# Designing a minibinder against a Syntrophomonas HD domain

A lone tryptophan stands out in this site on an HD domain from Syntrophomonas, a surface that also offers histidines, aspartates and loops rich in basic residues. An 87-residue minibinder is edited against it, each round making one replacement in the current lead. All structures and outcomes here are computed predictions, with nothing measured at the bench.

Target sequence: MGSVLYYLRLIRDYDYDTYLHCNRVAEFAYYIGQEIALSSKELDQLLNVARLHDLGKVKIDKKILHKPGKLDKEEWNEICKHSLYGVEMLSNEEELRQVIEAVYSHHEHFNGQGYPRGLRGESINIYARVISIADAFDAMTTNRIYRNSSLTPRQAVQEIMKCSGTQFDPNITKVLTRIDPGVLSFIKQLK

Starting binder: MTLEEFLKKVGIEDEEEIEEAINFLKDPIEHNFPGGAPSALMTLIQKKVGPLTKEQKELFVEVMSEYADEFPQYFGNKEFIEKLKEQ

Backbone model:
């Protein structure tokens, strides 16, 4: 618990937008976790995974992290190292082993076409499979800067369902079809 | 053509809106949605300008295919991209 708060402070102090993103992902991931009947202990781990999954962004130059417009290949490769940086920062935290695994794997695709290991199906950490969905939802529904340039919660769920069985675990995504629209709107409004 | 040139062609001329559309692709890559990002972006564009014509969807697919060629790890699902012109 204390070490999680330390890393959350690092994120918040380095990039407040990333901090808010991680909090929103944690709230939606928690709801998904409840709907798939994760235990109380598993839900605590899921929250820690969600809160820390982007920790490695503190190692990325803010000029790259916040660069408007198209990134070049070197900048893209640097941003994509955030999961590796997060694993490295957490490497000595014995009690965060599940968090480390999930952070390392949250870019894996259910069909085996993700990275870094090409894991497929249920070989992917359960927390990583939940986080990947919640992360995509936040990415589609969050207004970036000064404009309504985002999808509605319903539109985001529709896009996620198009990737059910490929990028996302279909047994988890089907939970999204049962979520009350009011709940989706409430989760989007959390800051 | 570039994504910016495509956006202007379909009626999105505001510089800040263009920047946000480009940043939308960056964010799904950062937030683990590379397989569905072109579909989600097309949905966002159509929300702003209305339904795209078949010709406009074909142009969009060409633009997204260039992203897939440049960043294959993140946009490499060209079969999914090609199907967008049928939506």
């Amino acid at each position: 618990m204390g070490s999680v708060l330390y890393y959350l402070r690092l994120i918040r102090d380095y990039d407040y937008d990333t901090y808010l993103h991680c909090n929103r992902v944690a709230e939606f991931a928690y709801y998904i976790g409840q709907e798939i009947a994760l235990s109380s202990k598993e839900l605590d781990q899921l929250l820690n995974v969600a809160r820390l999954h982007d920790l490695g962004k503190v190692k990325i130059d803010k000029k790259i992290l916040h660069k408007p417009g198209k990134l070049d290949k070197e900048e893209w490769n640097e941003i994509c190292k955030h999961s590796l940086y997060g694993v490295e920062m957490l490497s000595n935290e014995e009690e965060l082993r599940q968090v480390i695994e999930a952070v390392y794997s949250h870019h894996e695709h259910f069909n085996g076409q993700g990275y870094p290991r090409g894991l497929r199906g249920e070989s992917i950490n359960i927390y990583a499979r939940v986080i990947s969905i919640a992360d995509a939802f936040d990415a589609m529904t969050t207004n970036r800067i000064y404009r309504n340039s985002s999808l509605t919660p319903r539109q985001a769920v529709q896009e996620i369902m198009k990737c059910s069985g490929t990028q996302f675990d279909p047994n988890i995504t089907k939970v999204l079809t049962r979520i009350d629209p009011g709940v989706l709107s409430f989760i989007k409004q959390l800051k | 053509m570039t994504l910016e040139e495509f956006l202007k062609k379909v009626g999105i001329e505001d510089e800040e809106e263009i920047e946000e559309a480009i940043n939308f692709l960056k964010d799904p890559i950062e937030h683990n949605f590379p397989g569905g990002a072109p579909s989600a972006l097309m949905t966002l564009i159509q929300k702003k300008v209305g339904p795209l014509t078949k010709e406009q969807k074909e142009l969009f697919v060409e633009v997204m295919s260039e992203y897939a060629d440049e960043f294959p790890q993140y946009f490499g699902n060209k079969e999914f991209i090609e199907k967008l012109k049928e939506q």

## The rim, from W76 to R147

Round 1 changes F to H at position 71, in a binder loop, and the result is predicted to bind more weakly. The phenylalanine lies against target K73 and W76. Histidine keeps W76 and adds a hydrogen bond to it, but loses K73, and some packing elsewhere disappears. A polar ring may be a poor match for this spot.

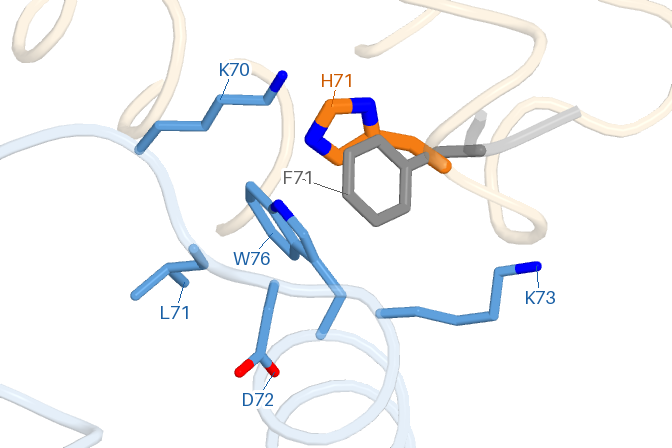
F to H at binder position 71, with the old side chain gray, the new one orange, and target residues including K73 and W76 blue. Dashes in these pictures mark polar contacts in a single prediction; the text goes by what most predictions agree on, which may be fewer bonds.

Round 2, E to L at position 17 in helix 2, is disfavored by the calculation. The glutamate only grazes target R147, and leucine finds no lasting partner, while binder F24 leaves target M140. A lost long-range attraction to the arginine could contribute, but the direct contacts explain little.

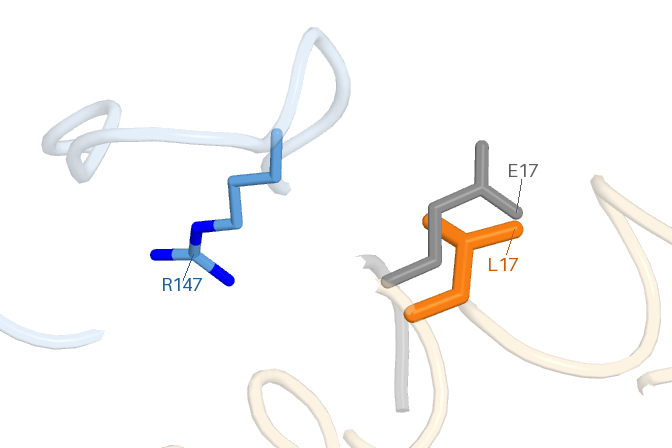
E to L at binder position 17, shown with target R147.

## The end of helix 2 and its loop

Round 3 replaces E with K at position 30, at the end of helix 2, and gives a far poorer predicted binder. The glutamate forms a salt bridge with target K57 and rests against I79. With lysine, the binder cannot be placed reliably, plausibly because a positive charge now faces K57.

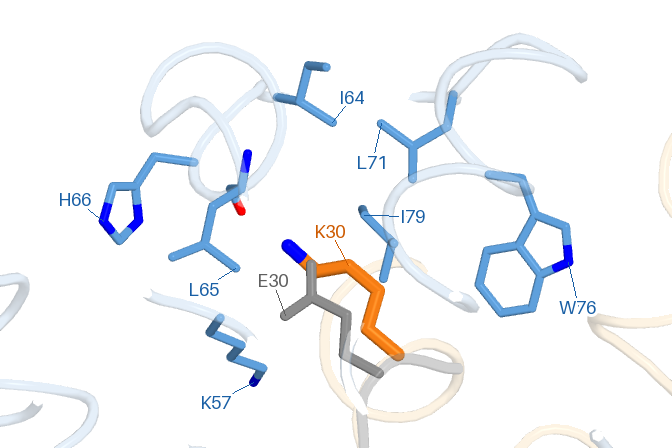
E to K at binder position 30, with target K57, W76 and I79.

Round 4, F to N at position 33 in the following loop, is expected to reduce affinity. The ring nestles among target A136, M140, E159, C163 and F168, whereas asparagine only brushes the area. Neighboring binder residues lose packing too. A small polar amide probably cannot fill this largely hydrophobic pocket.

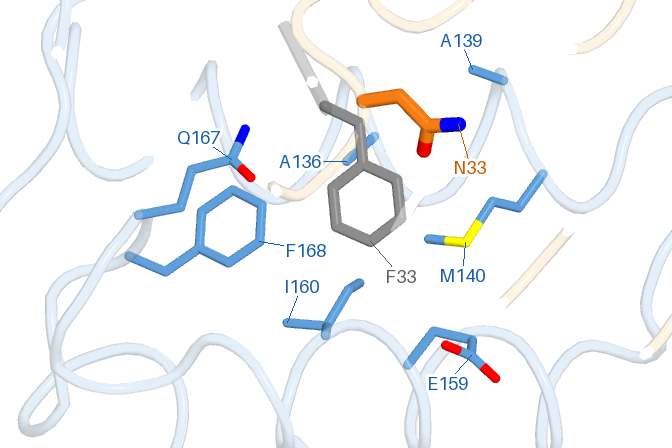
F to N at binder position 33, with target A136, M140 and F168.

## The target's surface from M140 to S150

In round 5, E to L at position 20 in helix 2 is expected to make a weaker binder. Leucine retains the glutamate's packing against target R147 and adds Y146, but other contacts go, including binder F24 with target M140 and binder F75 with target W76. An acid may simply suit the arginine's surroundings better.

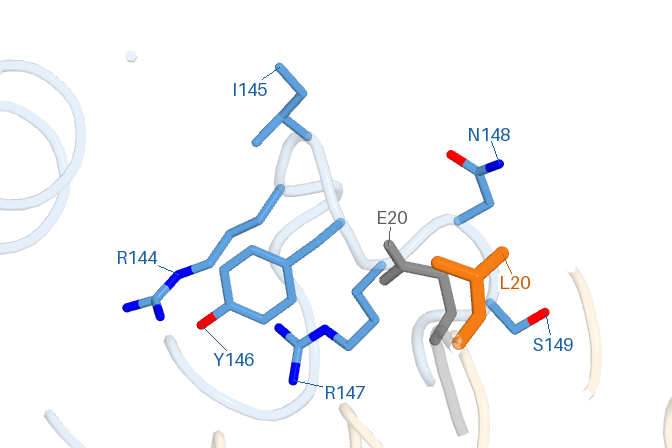
E to L at binder position 20, with target Y146, R147 and S149.

Round 6 changes F to L at position 24, one helical turn along, and the calculation disfavors it. The side chain trades target M140 for R147. Despite some new packing elsewhere, binder H31 and N32 lose their hydrogen bonds to target H21 and the H106 backbone, respectively. The larger ring may help seat that binder loop.

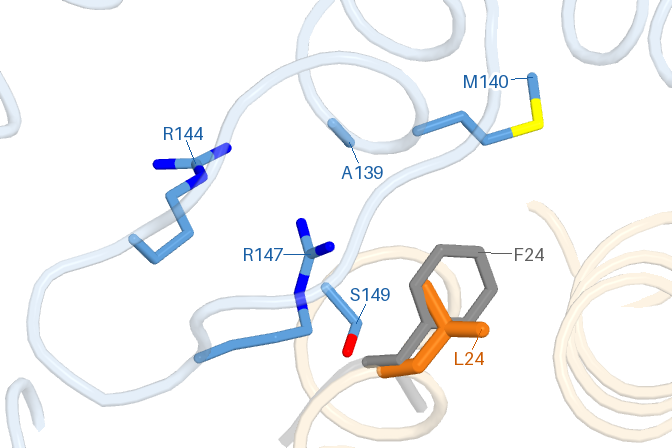
F to L at binder position 24, with target M140 and R147.

The design from round 7, K to L at position 47 in helix 3, is predicted to bind much more weakly. Lysine donates a hydrogen bond to the backbone of target S150, which a leucine side chain cannot do. No dependable arrangement of the complex emerges, suggesting that this polar contact helps anchor the helix.

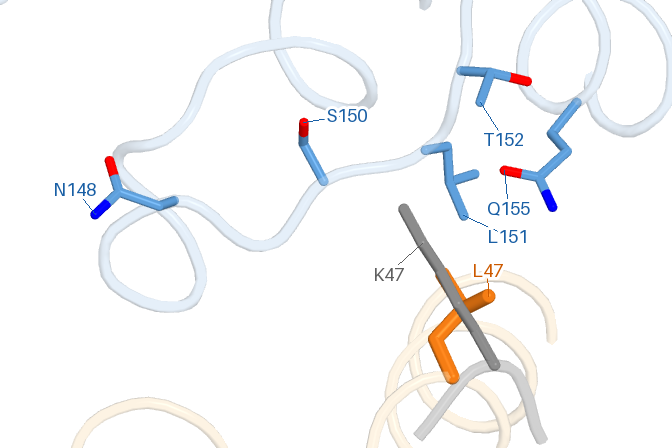
K to L at binder position 47, with target S150 and L151.

## The edge beside W76

Round 8, F to A at loop position 71, leaves predicted binding about the same, and the starting design remains the current lead. Alanine still touches target W76, though it loses K73. The phenyl ring therefore looks dispensable, and histidine's penalty in round 1 more likely reflects its polarity or geometry than the missing K73 contact.

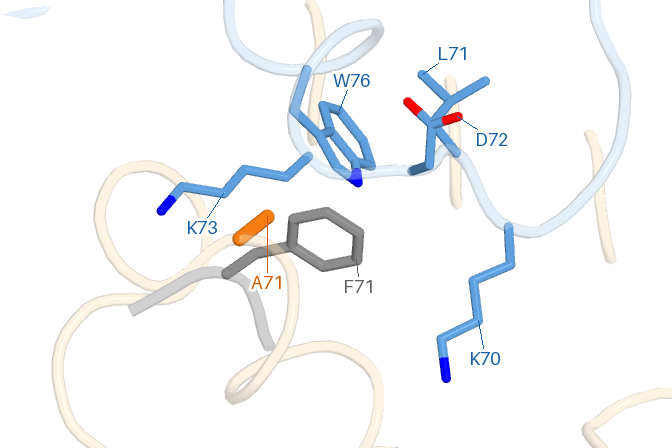
F to A at binder position 71, with target K73 and W76.

## The target helix bearing D135 and M140

Round 9, H to N at position 31 in the loop after helix 2, yields a poorer predicted binder. Histidine hydrogen bonds to target H21 and D135 and sits against both, as well as A139. Asparagine merely skims D135 and A139, and binder N32 loses its hydrogen bond to target H107. Polarity alone seems insufficient without the ring's reach and shape.

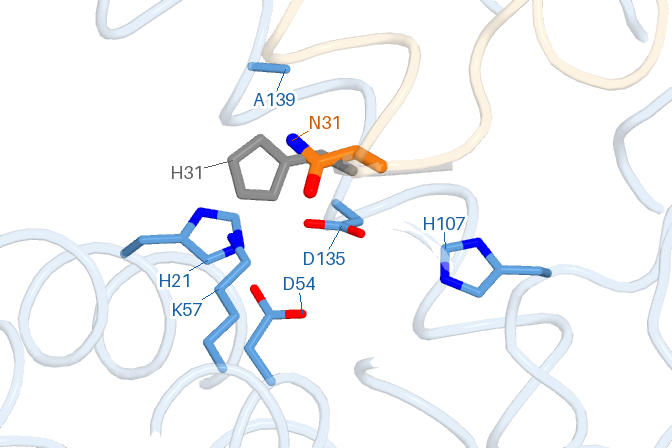
H to N at binder position 31, with target H21, D135 and A139.

Round 10 changes P to V at position 28 in helix 2, and this design is predicted to bind far more tightly. Proline hardly reaches target A139, while valine settles against both A139 and M140. Binder N23 also gains a hydrogen bond to the target's Y146 backbone, although a few other contacts drop away. Valine probably covers the hydrophobic patch better, and restoring a backbone NH may help the helix. The replacement is carried forward in the current lead.

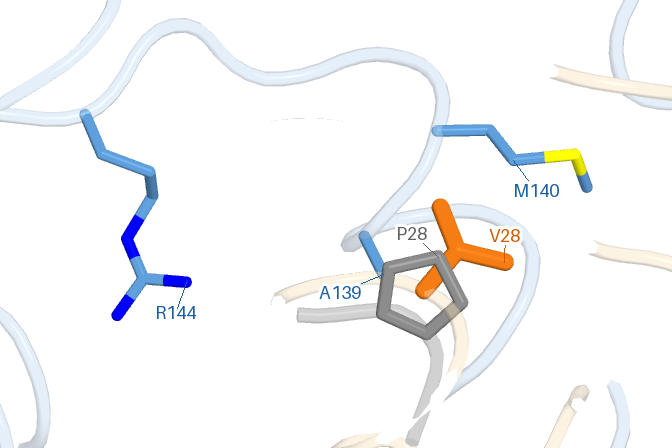
P to V at binder position 28, with target A139, M140 and R144.

Round 11, A to L at position 40 in helix 3, is strongly disfavored by the calculation. Alanine fits against target M140 and E159, but the leucine version has no trustworthy docked position. The likeliest explanation is too little room for a larger side chain.

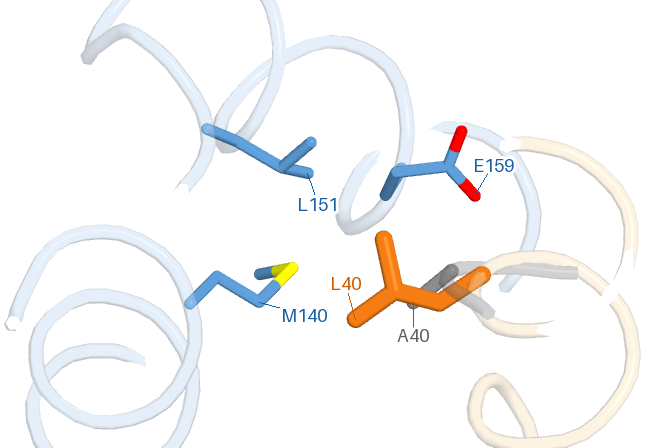
A to L at binder position 40, with target M140, L151 and E159.

## The target loop around P68 and G69

Round 12, E to L at position 19 in helix 2, makes little difference to predicted affinity and is not kept. Either side chain leans on target P68, and the other contacts hold steady, so the charge appears unimportant here.

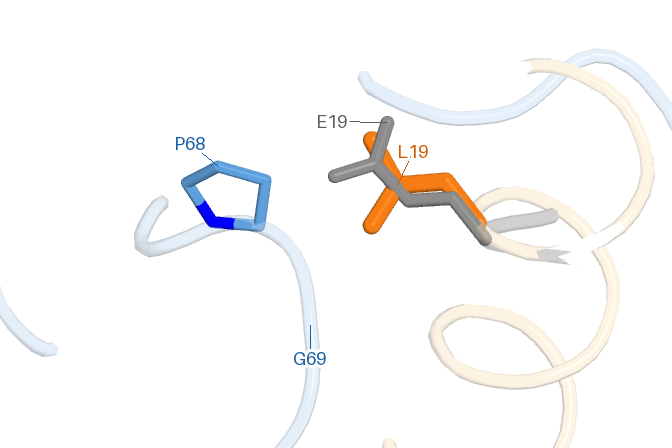
E to L at binder position 19, with target P68 and G69.

Round 13 replaces N with F at position 23 in the same helix, and computed binding is essentially unchanged. Asparagine hydrogen bonds to the backbones of target G69 and Y146. Phenylalanine gives up those bonds, stays against Y146 and R147, and spreads onto H66, K67 and P68. Added packing may offset the lost polar contacts. The current lead keeps asparagine.

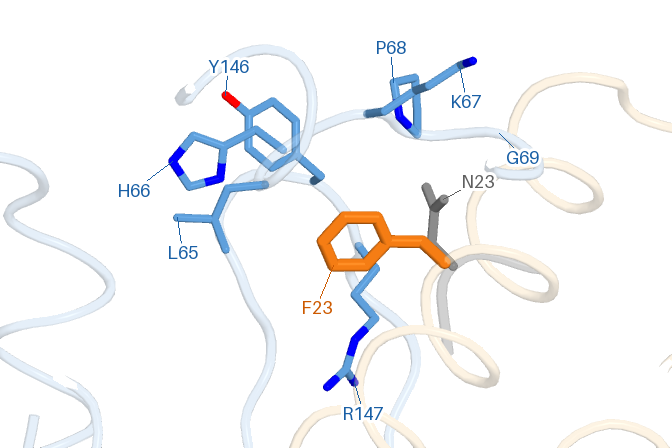
N to F at binder position 23, with target P68, G69, Y146 and R147.

Round 14, I to V at neighboring position 22, comes out about level in the calculation and is not adopted. Both residues touch target G69, so isoleucine's extra carbon seems to add little. In this variant, binder E30 also lies close to the like-charged target D54.

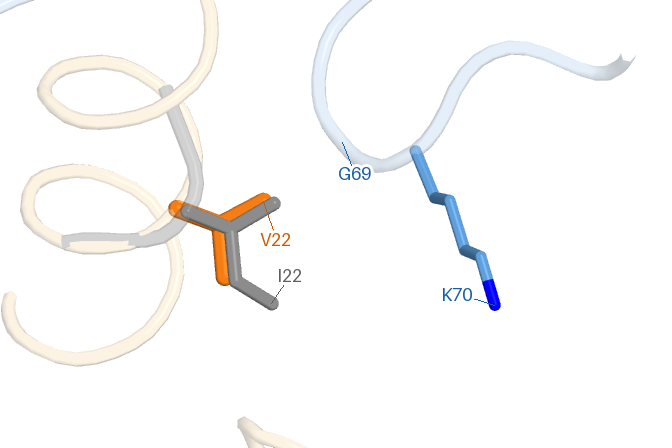
I to V at binder position 22, with target G69 and K70.

## The patch around K57 and I79

Round 15, E to L at position 30 at the end of helix 2, is expected to enhance affinity. Leucine gives up the salt bridge to target K57 while preserving contact with W76 and I79. Other contacts shift in both directions, with binder E4 gaining a salt bridge to target K70 and binder E19 leaving target P68.

A neutral hydrophobe plausibly suits W76 and I79 without the cost of partly burying a charge. That reading also fits round 3, where lysine would pay the same cost and face repulsion from K57. L30 joins V28 in the current lead.

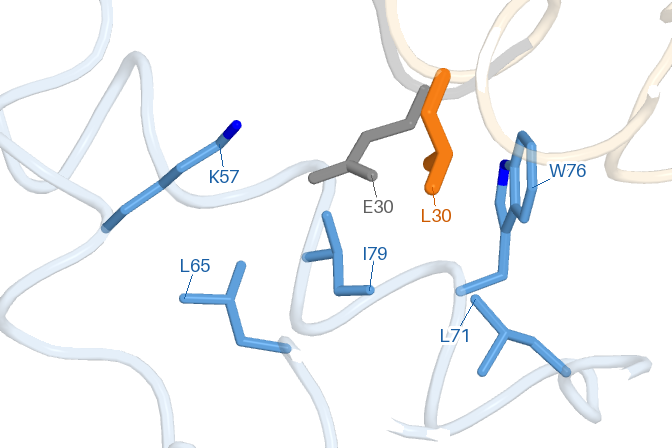
E to L at binder position 30, with target K57, W76 and I79.

## Helix 3 against E159

Round 16 changes T to F at position 43 in helix 3, producing a much poorer predicted binder. Both side chains contact target L151 and Q155, but only threonine hydrogen bonds to E159. Distant contacts rearrange too: binder E16 gains target Y146, while binder E20 loses target R147 and S149, and the E4 salt bridge breaks. The missing hydroxyl and added bulk may together shift the binder, and the replacement is dropped.

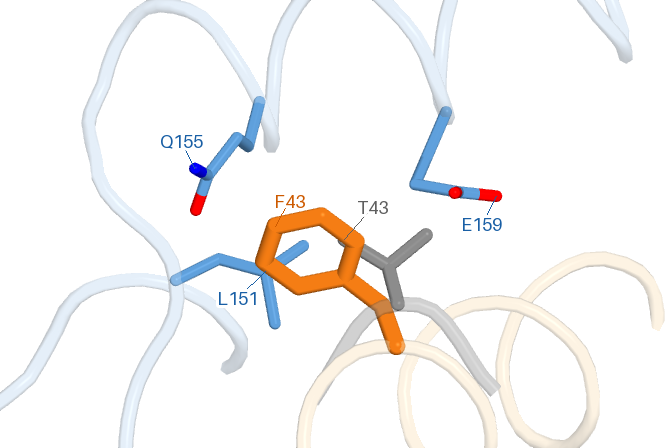
T to F at binder position 43, with target L151, Q155 and E159.

## The whole interface

The best design overall carries P to V at position 28 and E to L at position 30. It is predicted to bind far more tightly than the start, and its interface is modelled with confidence.

Final binder: MTLEEFLKKVGIEDEEEIEEAINFLKDVILHNFPGGAPSALMTLIQKKVGPLTKEQKELFVEVMSEYADEFPQYFGNKEFIEKLKEQ

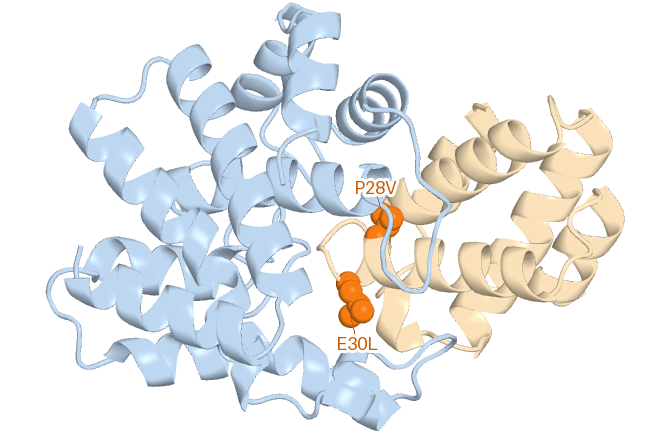
The final complex, with the target pale blue, the binder pale orange, and the changed side chains V28 and L30 as orange spheres.

The predictions favor an interface centered on the end of binder helix 2 and the following loop. They favor valine at 28 against target A139 and M140, leucine at 30 against W76 and I79, histidine at 31 reaching H21 and D135, and phenylalanines at 24 and 33 around M140. On helix 3, they favor a small residue at 40, threonine at 43 for target E159, and lysine at 47 for the S150 backbone. The binder's glutamates at 17 and 20, near target R147, fare better than leucines.

Binder positions 19, 22, 23 and 71 each tolerate a replacement without predicted gain. The calculations argue against a positive charge at 30, bulk at 40 or 43, leucine at 47, histidine at 71, and smaller substitutes for the rings at 24, 31 and 33.